Reshaping a nanobody against a bacterial cupin

The surface this nanobody is to cover is a patch of strands and neighbouring loops on a bacterial cupin type-2 domain-containing protein, where charged side chains lie among aromatic and aliphatic ones. All structures here are predictions, and every binding outcome is inferred from them rather than measured.

The target sequence is: MPTESTDDYDHLYVTEERRTLAEAPGLRVRILGLSQSQNVPWHTHSEITDTFFCMEGPMEIHMLEPKEAVLLQPGGSYSVEPQRPHFVQGETGGACRFMVVQGVGTYDYLPLKP

The starting nanobody is: QVQLQESGGGLVQAGGSLRLSCAASERTDGIYYVGWFRQAPGREREFLAQIAGLSGKTYYAESVKDRTTISRDNAKNTVYLEMNNLNADDTGIYFCAAALPGARDRPEDYDYWGQGTQVTVSS

Co-folded model of the target and the binder:
């Protein structure tokens, strides 16, 4: 059974499901489930790329620098480069479930108010 | 930065309707949520309705949802507020506002504001 991450960032937002499937230095694979009205708030990562794979959705990825918004259907994927602000929710703030591959690099989670 | 300009205010008879426009300097079907608020004299700004840019999902204050519609024309980058069955308590300055995703019904969630348009409901 995957264990919860021991990093200090998980308390910064609430999810219905948060499971680490695999982790090694510089790389982490997780499944996140968001219920209605849950989201991954605006944030950046200094080094890693977030690659999202929508499992149940659709899901929305909103980004800045530049402003961009994408809708992923189940089976879709999208990568957010390091230092790019982003915000994630299910379509219309509804439920979604996705895998995120985070790497390669030192993980951090840097909240922001854009 | 997005700029917002309201129009369509003025004097309205009790029992009548209003239709306000909010022209935006950026696309209304993109990242921004657009909300409508109002402020009666001596009172705090009150949330009325919000529309999400990407999805078009709407959300309404319970107190007005039975007589209020938020809509948009994305070709004109314009968001509308319609409200029916007006009464004197609806008198006030109506504002449109924009925020990035995550905003809901609090004025402090919105970072960009129009100048407002006065609506006065007469008997």
């Amino acid at each position: 059974m995957p264990t919860e991450s021991t990093d200090d960032y998980d308390h910064l937002y609430v999810t219905e499901e948060r499971r680490t499937l695999a982790e090694a230095p510089g790389l982490r694979v997780r499944i996140l489930g968001l219920s209605q009205s849950q989201n991954v708030p605006w944030h950046t990562h200094s080094e890693i790329t977030d690659t999202f794979f929508c499992m149940e959705g659709p899901m929305e990825i909103h980004m800045l620098e530049p402003k961009e918004a994408v809708l992923l259907q189940p089976g879709g994927s999208y990568s957010v480069e390091p230092q790019r602000p982003h915000f994630v929710q299910g379509e219309t703030g509804g439920a979604c479930r996705f895998m995120v591959v985070q790497g390669v690099g030192t993980y951090d989670y840097l909240p922001l108010k854009p | 930065q997005v700029q917002l300009q309201e129009s369509g205010g003025g004097l309205v008879q009790a029992g009548g309707s209003l239709r306000l426009s909010c022209a935006a300097s950026e696309r209304t079907d993109g990242i921004y949520y657009v909300g409508w608020f109002r402020q009666a004299p001596g009172r705090e700004r009150e949330f009325l309705a919000q529309i999400a840019g990407l999805s078009g999902k709407t959300y309404y204050a319970e107190s007005v949802k039975d007589r209020t519609t938020i809509s948009r024309d994305n070709a004109k980058n314009t968001v509308y507020l319609e409200m029916n069955n007006l009464n004197a308590d609806d008198t006030g300055i109506y504002f449109c506002a924009a925020a990035l995703p995550g905003a809901r019904d609090r004025p402090e969630d919105y970072d960009y504001w129009g100048q407002g348009t006065q609506v006065t409901v007469s008997s």

Residues are numbered sequentially along each chain, not by an antibody scheme. The starting nanobody cannot be placed reliably on the target, so its binding loops, CDR1, CDR2 and CDR3, have no contacts to describe.

What happens if the nanobody takes Y33->P in CDR1, with L100->G and D111->Y in CDR3? This variant is predicted to bind more weakly than the start. It gives up an aromatic ring at one site and a hydrophobic side chain at another, and trades a negative charge for tyrosine. Neither design has a dependable pose, so contacts cannot explain the loss.

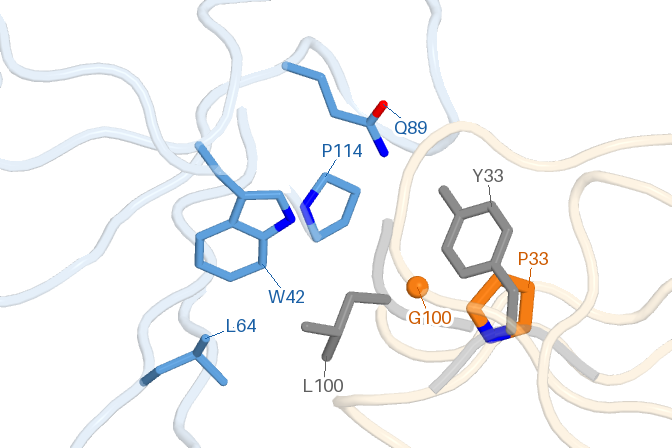
Binder mutations L100->G and Y33->P appear with target W42, L64, Q89 and P114, with old side chains gray, new ones orange and target residues blue. These views use one predicted model apiece and draw its polar contacts as dashes; a bond that most other predictions lack is treated as absent in the text.

How does the start respond to Y32->S in CDR1 and G102->Y in CDR3? It is predicted to bind more weakly. One loop loses a ring while the other gains one in place of a flexible glycine, but the placement remains uncertain and neither mutation can be singled out.

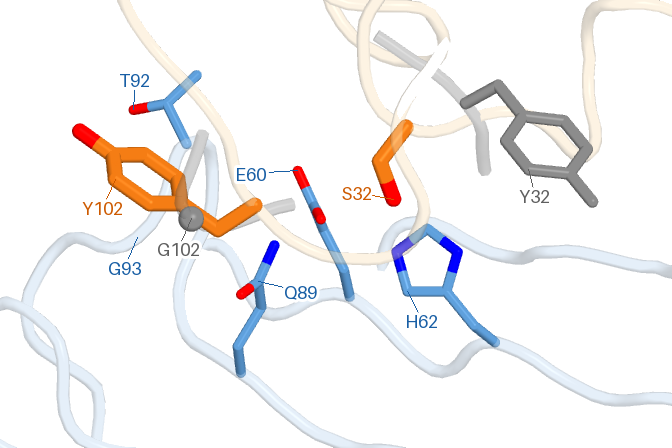
With the old binder laid onto the new pose, G102->Y and Y32->S are shown beside target E60, H62, Q89, T92 and G93.

What about a mutation in each loop, Y33->N in CDR1, A52->R in CDR2 and A99->G in CDR3? Weaker binding than the start is again predicted. The variant brings a smaller polar side chain, a long positive one and extra backbone freedom, with no trustworthy interface to show which matters.

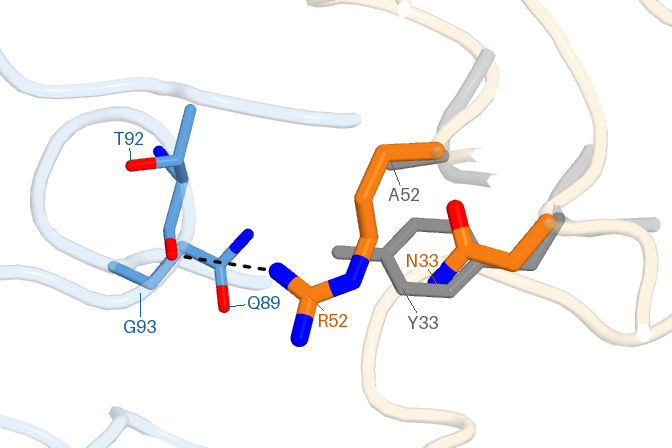
Binder mutations A52->R and Y33->N are drawn with target Q89, T92 and G93.

And if Y33->N is paired with R106->S in CDR3? The pair is predicted to bind more weakly, so the start remains the best design so far. There is still no reliable pose. Each variant that removes binder Y33 has lost ground, which hints that the tyrosine is useful, though it never changes alone.

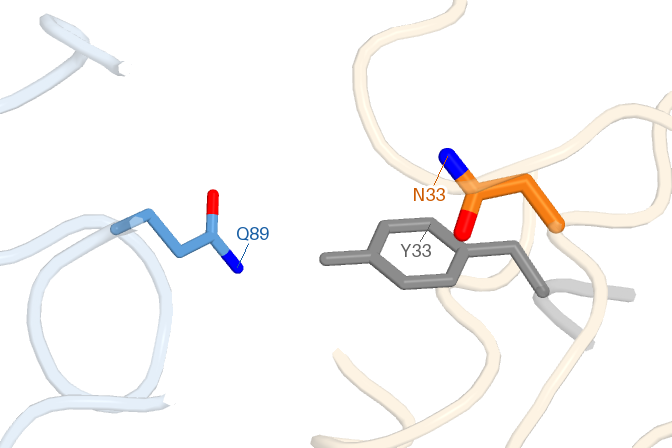
Binder mutation Y33->N is shown with target Q89.

What follows from I31->V in CDR1 together with D111->G in CDR3? The variant is predicted to bind more tightly, and it becomes the best design so far. The nanobody now takes a well-defined position, with its V31 resting against target K67 and E68. Those residues have charged tips, but their hydrocarbon stems can accommodate a small nonpolar neighbour. Binder G111 makes no consistent contact, so any benefit from dropping the aspartate is probably indirect, perhaps through the shape of CDR3. The credit cannot be divided, and both mutations carry forward.

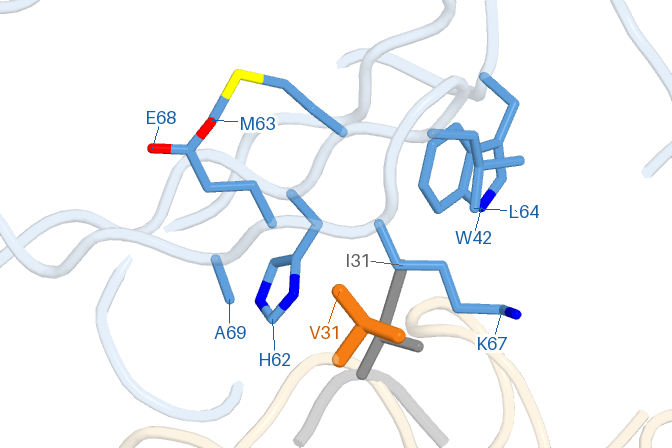
Binder mutation I31->V appears among target W42, H62, M63, L64, K67, E68 and A69.

On this new background, what do A52->S in CDR2 and L100->V and R104->T in CDR3 do? Together they weaken predicted binding. Beforehand, binder A52 has no stable contact and R104 only grazes target T92, whereas L100 nestles against target W42, L64 and P114. Afterwards the pose is uncertain. Shortening the leucine is the natural suspect, since valine reaches less far into a hydrophobic patch, but the other mutations may contribute.

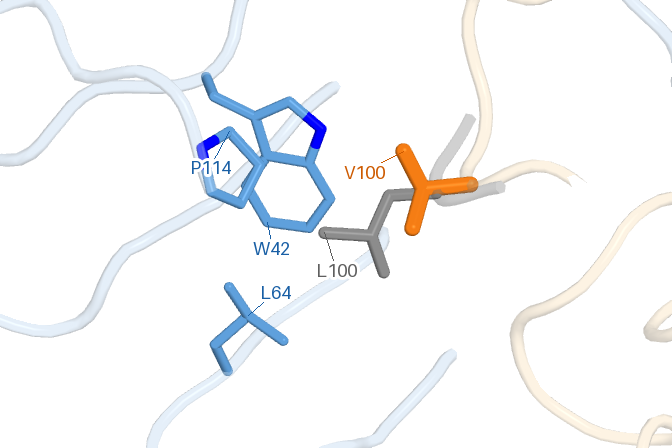
Binder mutation L100->V is drawn against target W42, L64 and P114.

How does G30->I in CDR1 fare alone? It is predicted to bind more weakly than the best design so far. The binder's glycine just brushes target A69, and with isoleucine the nanobody has no dependable placement. A side chain that branches next to the backbone may disturb this loop, although so faint a contact offers little evidence.

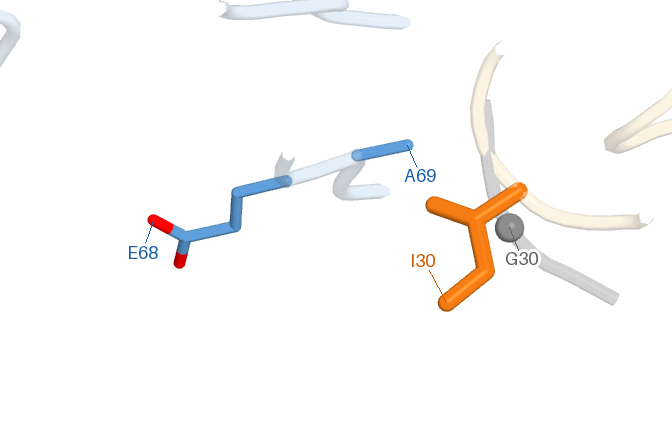
Binder mutation G30->I is shown near target E68 and A69.

What if the same position takes a small polar side chain, through G30->S? Predicted binding is far weaker. The light touch on target A69 again gives way to an unresolved pose. Serine is smaller than isoleucine yet does more harm, so bulk alone cannot be the reason, and the contacts supply no other.

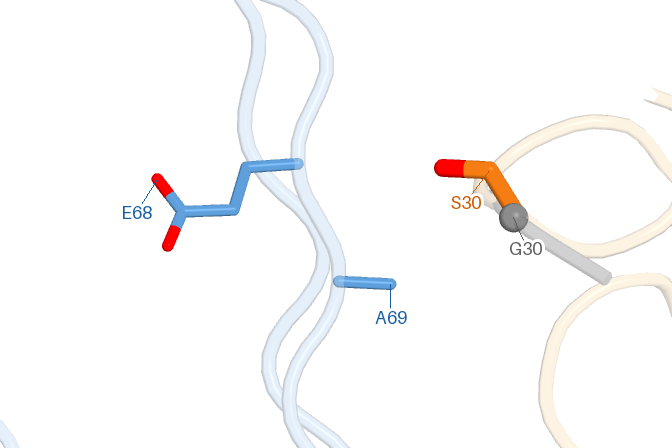
Target E68 and A69 accompany binder mutation G30->S.

What comes of exchanging leucine for its isomer in CDR3, with L100->I? The variant is predicted to bind more weakly. Leucine lies against target W42, L64 and P114, while isoleucine leaves the complex poorly defined. The two match in size and are both hydrophobic, so this patch seems sensitive to where the side chain branches.

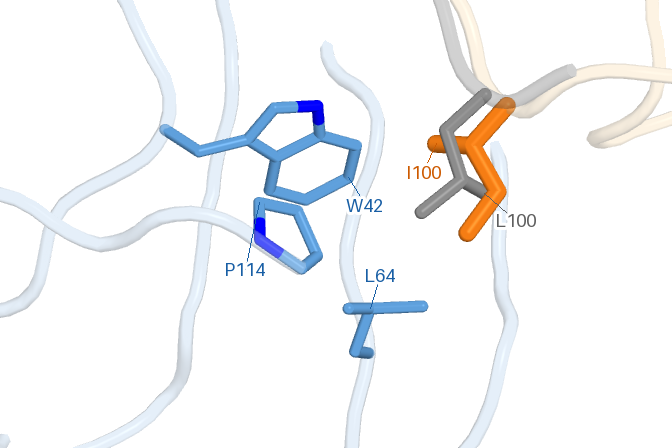
Binder mutation L100->I appears beside target W42, L64 and P114.

Where do L54->Y in CDR2 and R104->N in CDR3 lead? They lead to much weaker predicted binding, with no reliable pose. In the best design so far, binder L54 lies across target strand residues E60, H62, A69, V70 and L71, while R104 hardly reaches target T92. A broad ring with a hydroxyl may fit badly where leucine sits, though its effect is not isolated.

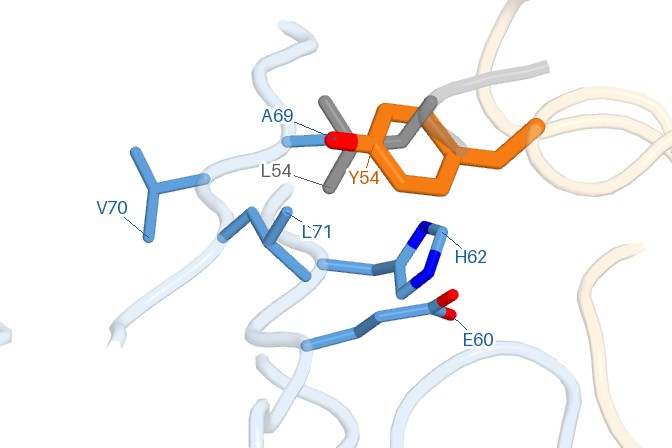
Binder mutation L54->Y is drawn with target E60, H62, A69, V70 and L71.

How does L100->Q in CDR3 compare with the best design so far? It is predicted to bind far more weakly, and its placement is unclear. Glutamine offers a polar amide where leucine meets the nonpolar faces of target W42, L64 and P114. Burying an amide without hydrogen-bond partners is costly, which may be why the loss exceeds that with isoleucine.

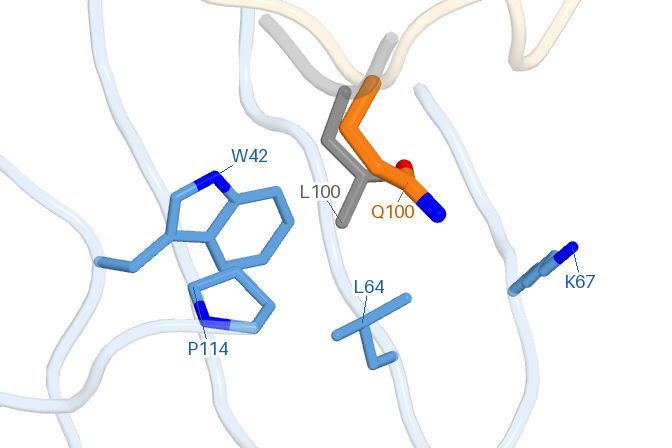
Binder mutation L100->Q is shown with target W42, L64, K67 and P114.

What is the effect of V31->L in CDR1, combined with L100->I and G102->L in CDR3? The prediction is for weaker binding. Binder V31 starts against target K67 and E68, L100 occupies its hydrophobic patch, and G102 skims target F87, but no contacts can be trusted after the change. L100->I is unfavourable alone, so the result says little about the two new leucines beyond their failure to rescue it.

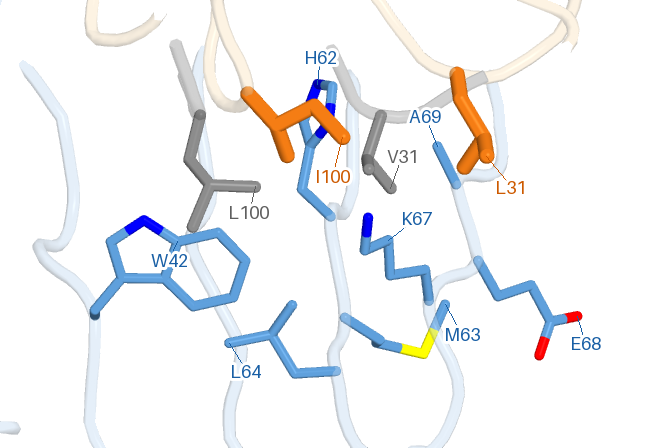
Binder mutations V31->L and L100->I appear with target W42, H62, M63, L64, K67, E68 and A69.

What does an added methyl group do in CDR2, with S55->T? This variant is predicted to bind far more tightly and takes over as the best design so far. Serine and threonine both form a hydrogen bond to target T92, so that contact does not explain the gain. Threonine keeps the hydroxyl, and its branch may steady the loop or improve the local fit. Since nothing else is mutated, the credit belongs to T55.

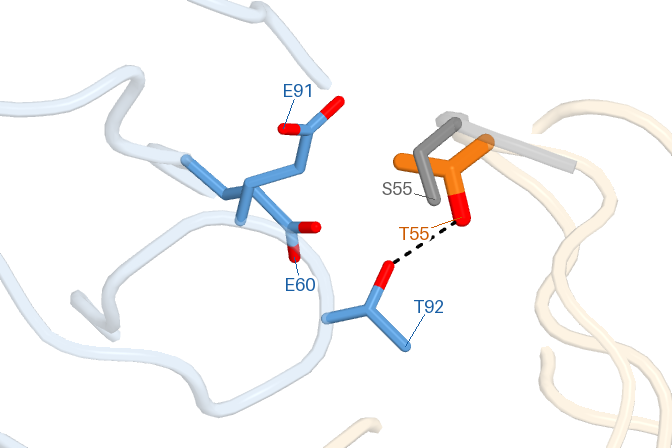
Binder mutation S55->T is drawn beside target E60, E91 and T92.

With T55 in place, what results from G30->Q in CDR1 plus G102->P and R104->K in CDR3? Much tighter binding is predicted, and all three mutations carry forward. Where binder G102 only skims target F87, P102 sits against it. Proline pairs well with aromatic rings and stiffens a loop, making it a plausible contributor. Binder Q30 lightly touches target H62, K67 and E68 as well as the A69 that glycine reaches, and position 104 trades a faint contact with target T92 for one with Q36.

The interface also shifts elsewhere. The backbone of binder V31 gains a hydrogen bond to target H62, and binder Y33 gains one to target E60. Binder T55 settles against target L71 but loses its bond to T92, while binder Y32 and L54 lose their packing against target K67 and H62, respectively. No single mutation can claim the gain, though position 30 evidently need not be glycine in this setting.

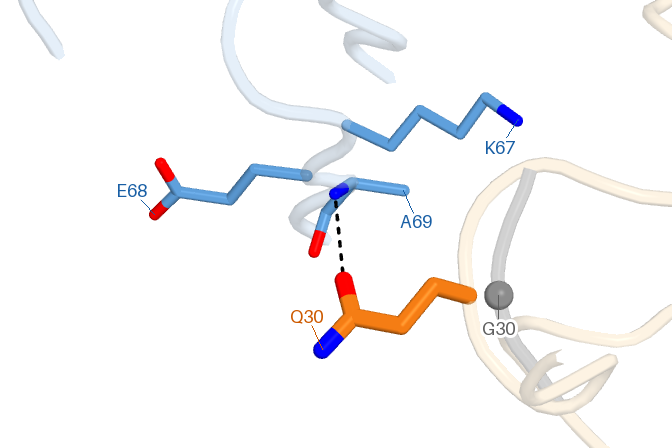
Binder mutation G30->Q is shown with target K67, E68 and A69.

How do E26->Y in CDR1, L54->F in CDR2 and L100->I in CDR3 act together? The variant is predicted to bind far more weakly than the best design so far, and its pose is unresolved. Tyrosine lacks the charge for the salt bridge between binder E26 and target K67. Phenylalanine puts a rigid ring where binder L54 meets target E60, A69, V70 and L71, and isoleucine again alters the side chain facing target W42, L64 and P114. Any of these could contribute.

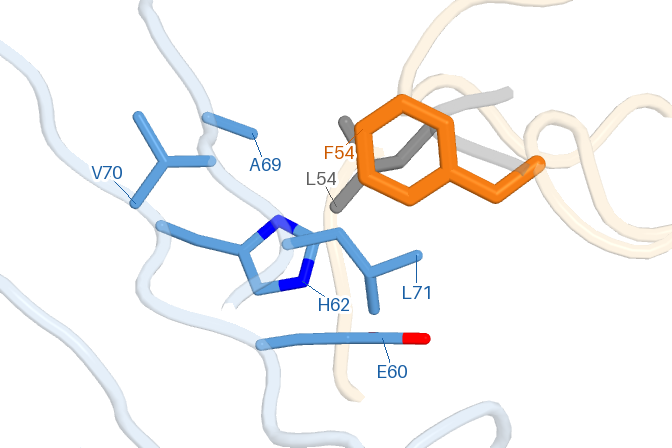
Binder mutation L54->F appears with target E60, H62, A69, V70 and L71.

What happens with P101->Q in CDR3? Predicted binding becomes much weaker. Binder P101 lies against target W42, H62 and F87, and its backbone forms a hydrogen bond to W42. With glutamine, the nanobody cannot be placed with confidence. Proline probably both fits among these rings and holds the backbone in position, jobs that suit a flexible polar side chain poorly.

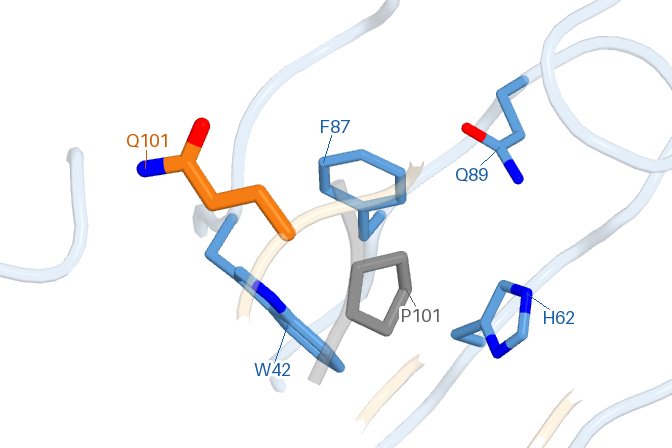
Binder mutation P101->Q is drawn among target W42, H62, F87 and Q89.

The best design overall carries G30->Q, I31->V, S55->T, G102->P, R104->K and D111->G. It is predicted to bind far more tightly than the start, with a confidently modelled interface.

Its sequence is: QVQLQESGGGLVQAGGSLRLSCAASERTDQVYYVGWFRQAPGREREFLAQIAGLTGKTYYAESVKDRTTISRDNAKNTVYLEMNNLNADDTGIYFCAAALPPAKDRPEDYGYWGQGTQVTVSS

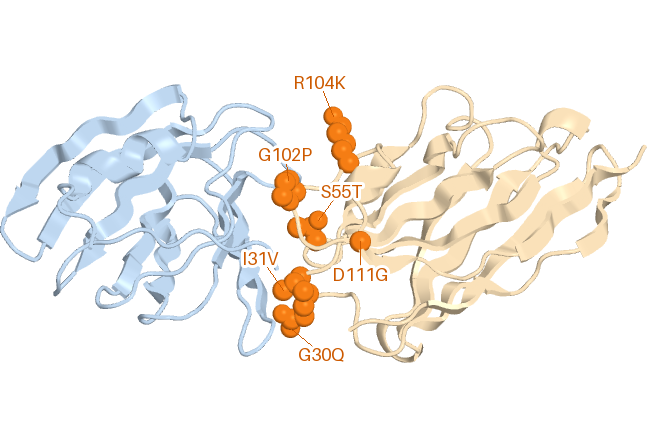
The whole final complex shows the target in pale blue and the binder in pale orange, with side chains that differ from the start as orange spheres.

In CDR3, the predictions favor a closely fitting nonpolar stretch: L100 against target W42, L64 and P114, P101 among target W42, H62 and F87, and P102 on target F87. Single mutations support the leucine and the first proline directly, while the second proline is supported only as part of a combination.

In CDR2, they favor leucine at 54 across the target strands and threonine at 55, which ends up against target L71 and E91. Polar contacts complete the modelled interface. Binder E26 and K57 form salt bridges with target K67 and E91, respectively. Binder Y32 hydrogen-bonds to target K67, and binder Y33 to target E60 and Q89 while resting on T92. The compact binder V31 lies on target K67 and E68 and offers its backbone to H62. None of these polar pairings is tested in isolation.

The predictions argue against a polar or differently branched side chain at binder position 100, glutamine at 101, and serine or isoleucine at 30. With less certainty, because the evidence comes from combined mutations, they also favor keeping the CDR1 tyrosines and the negative charge at 26, and keeping aromatic rings out of position 54.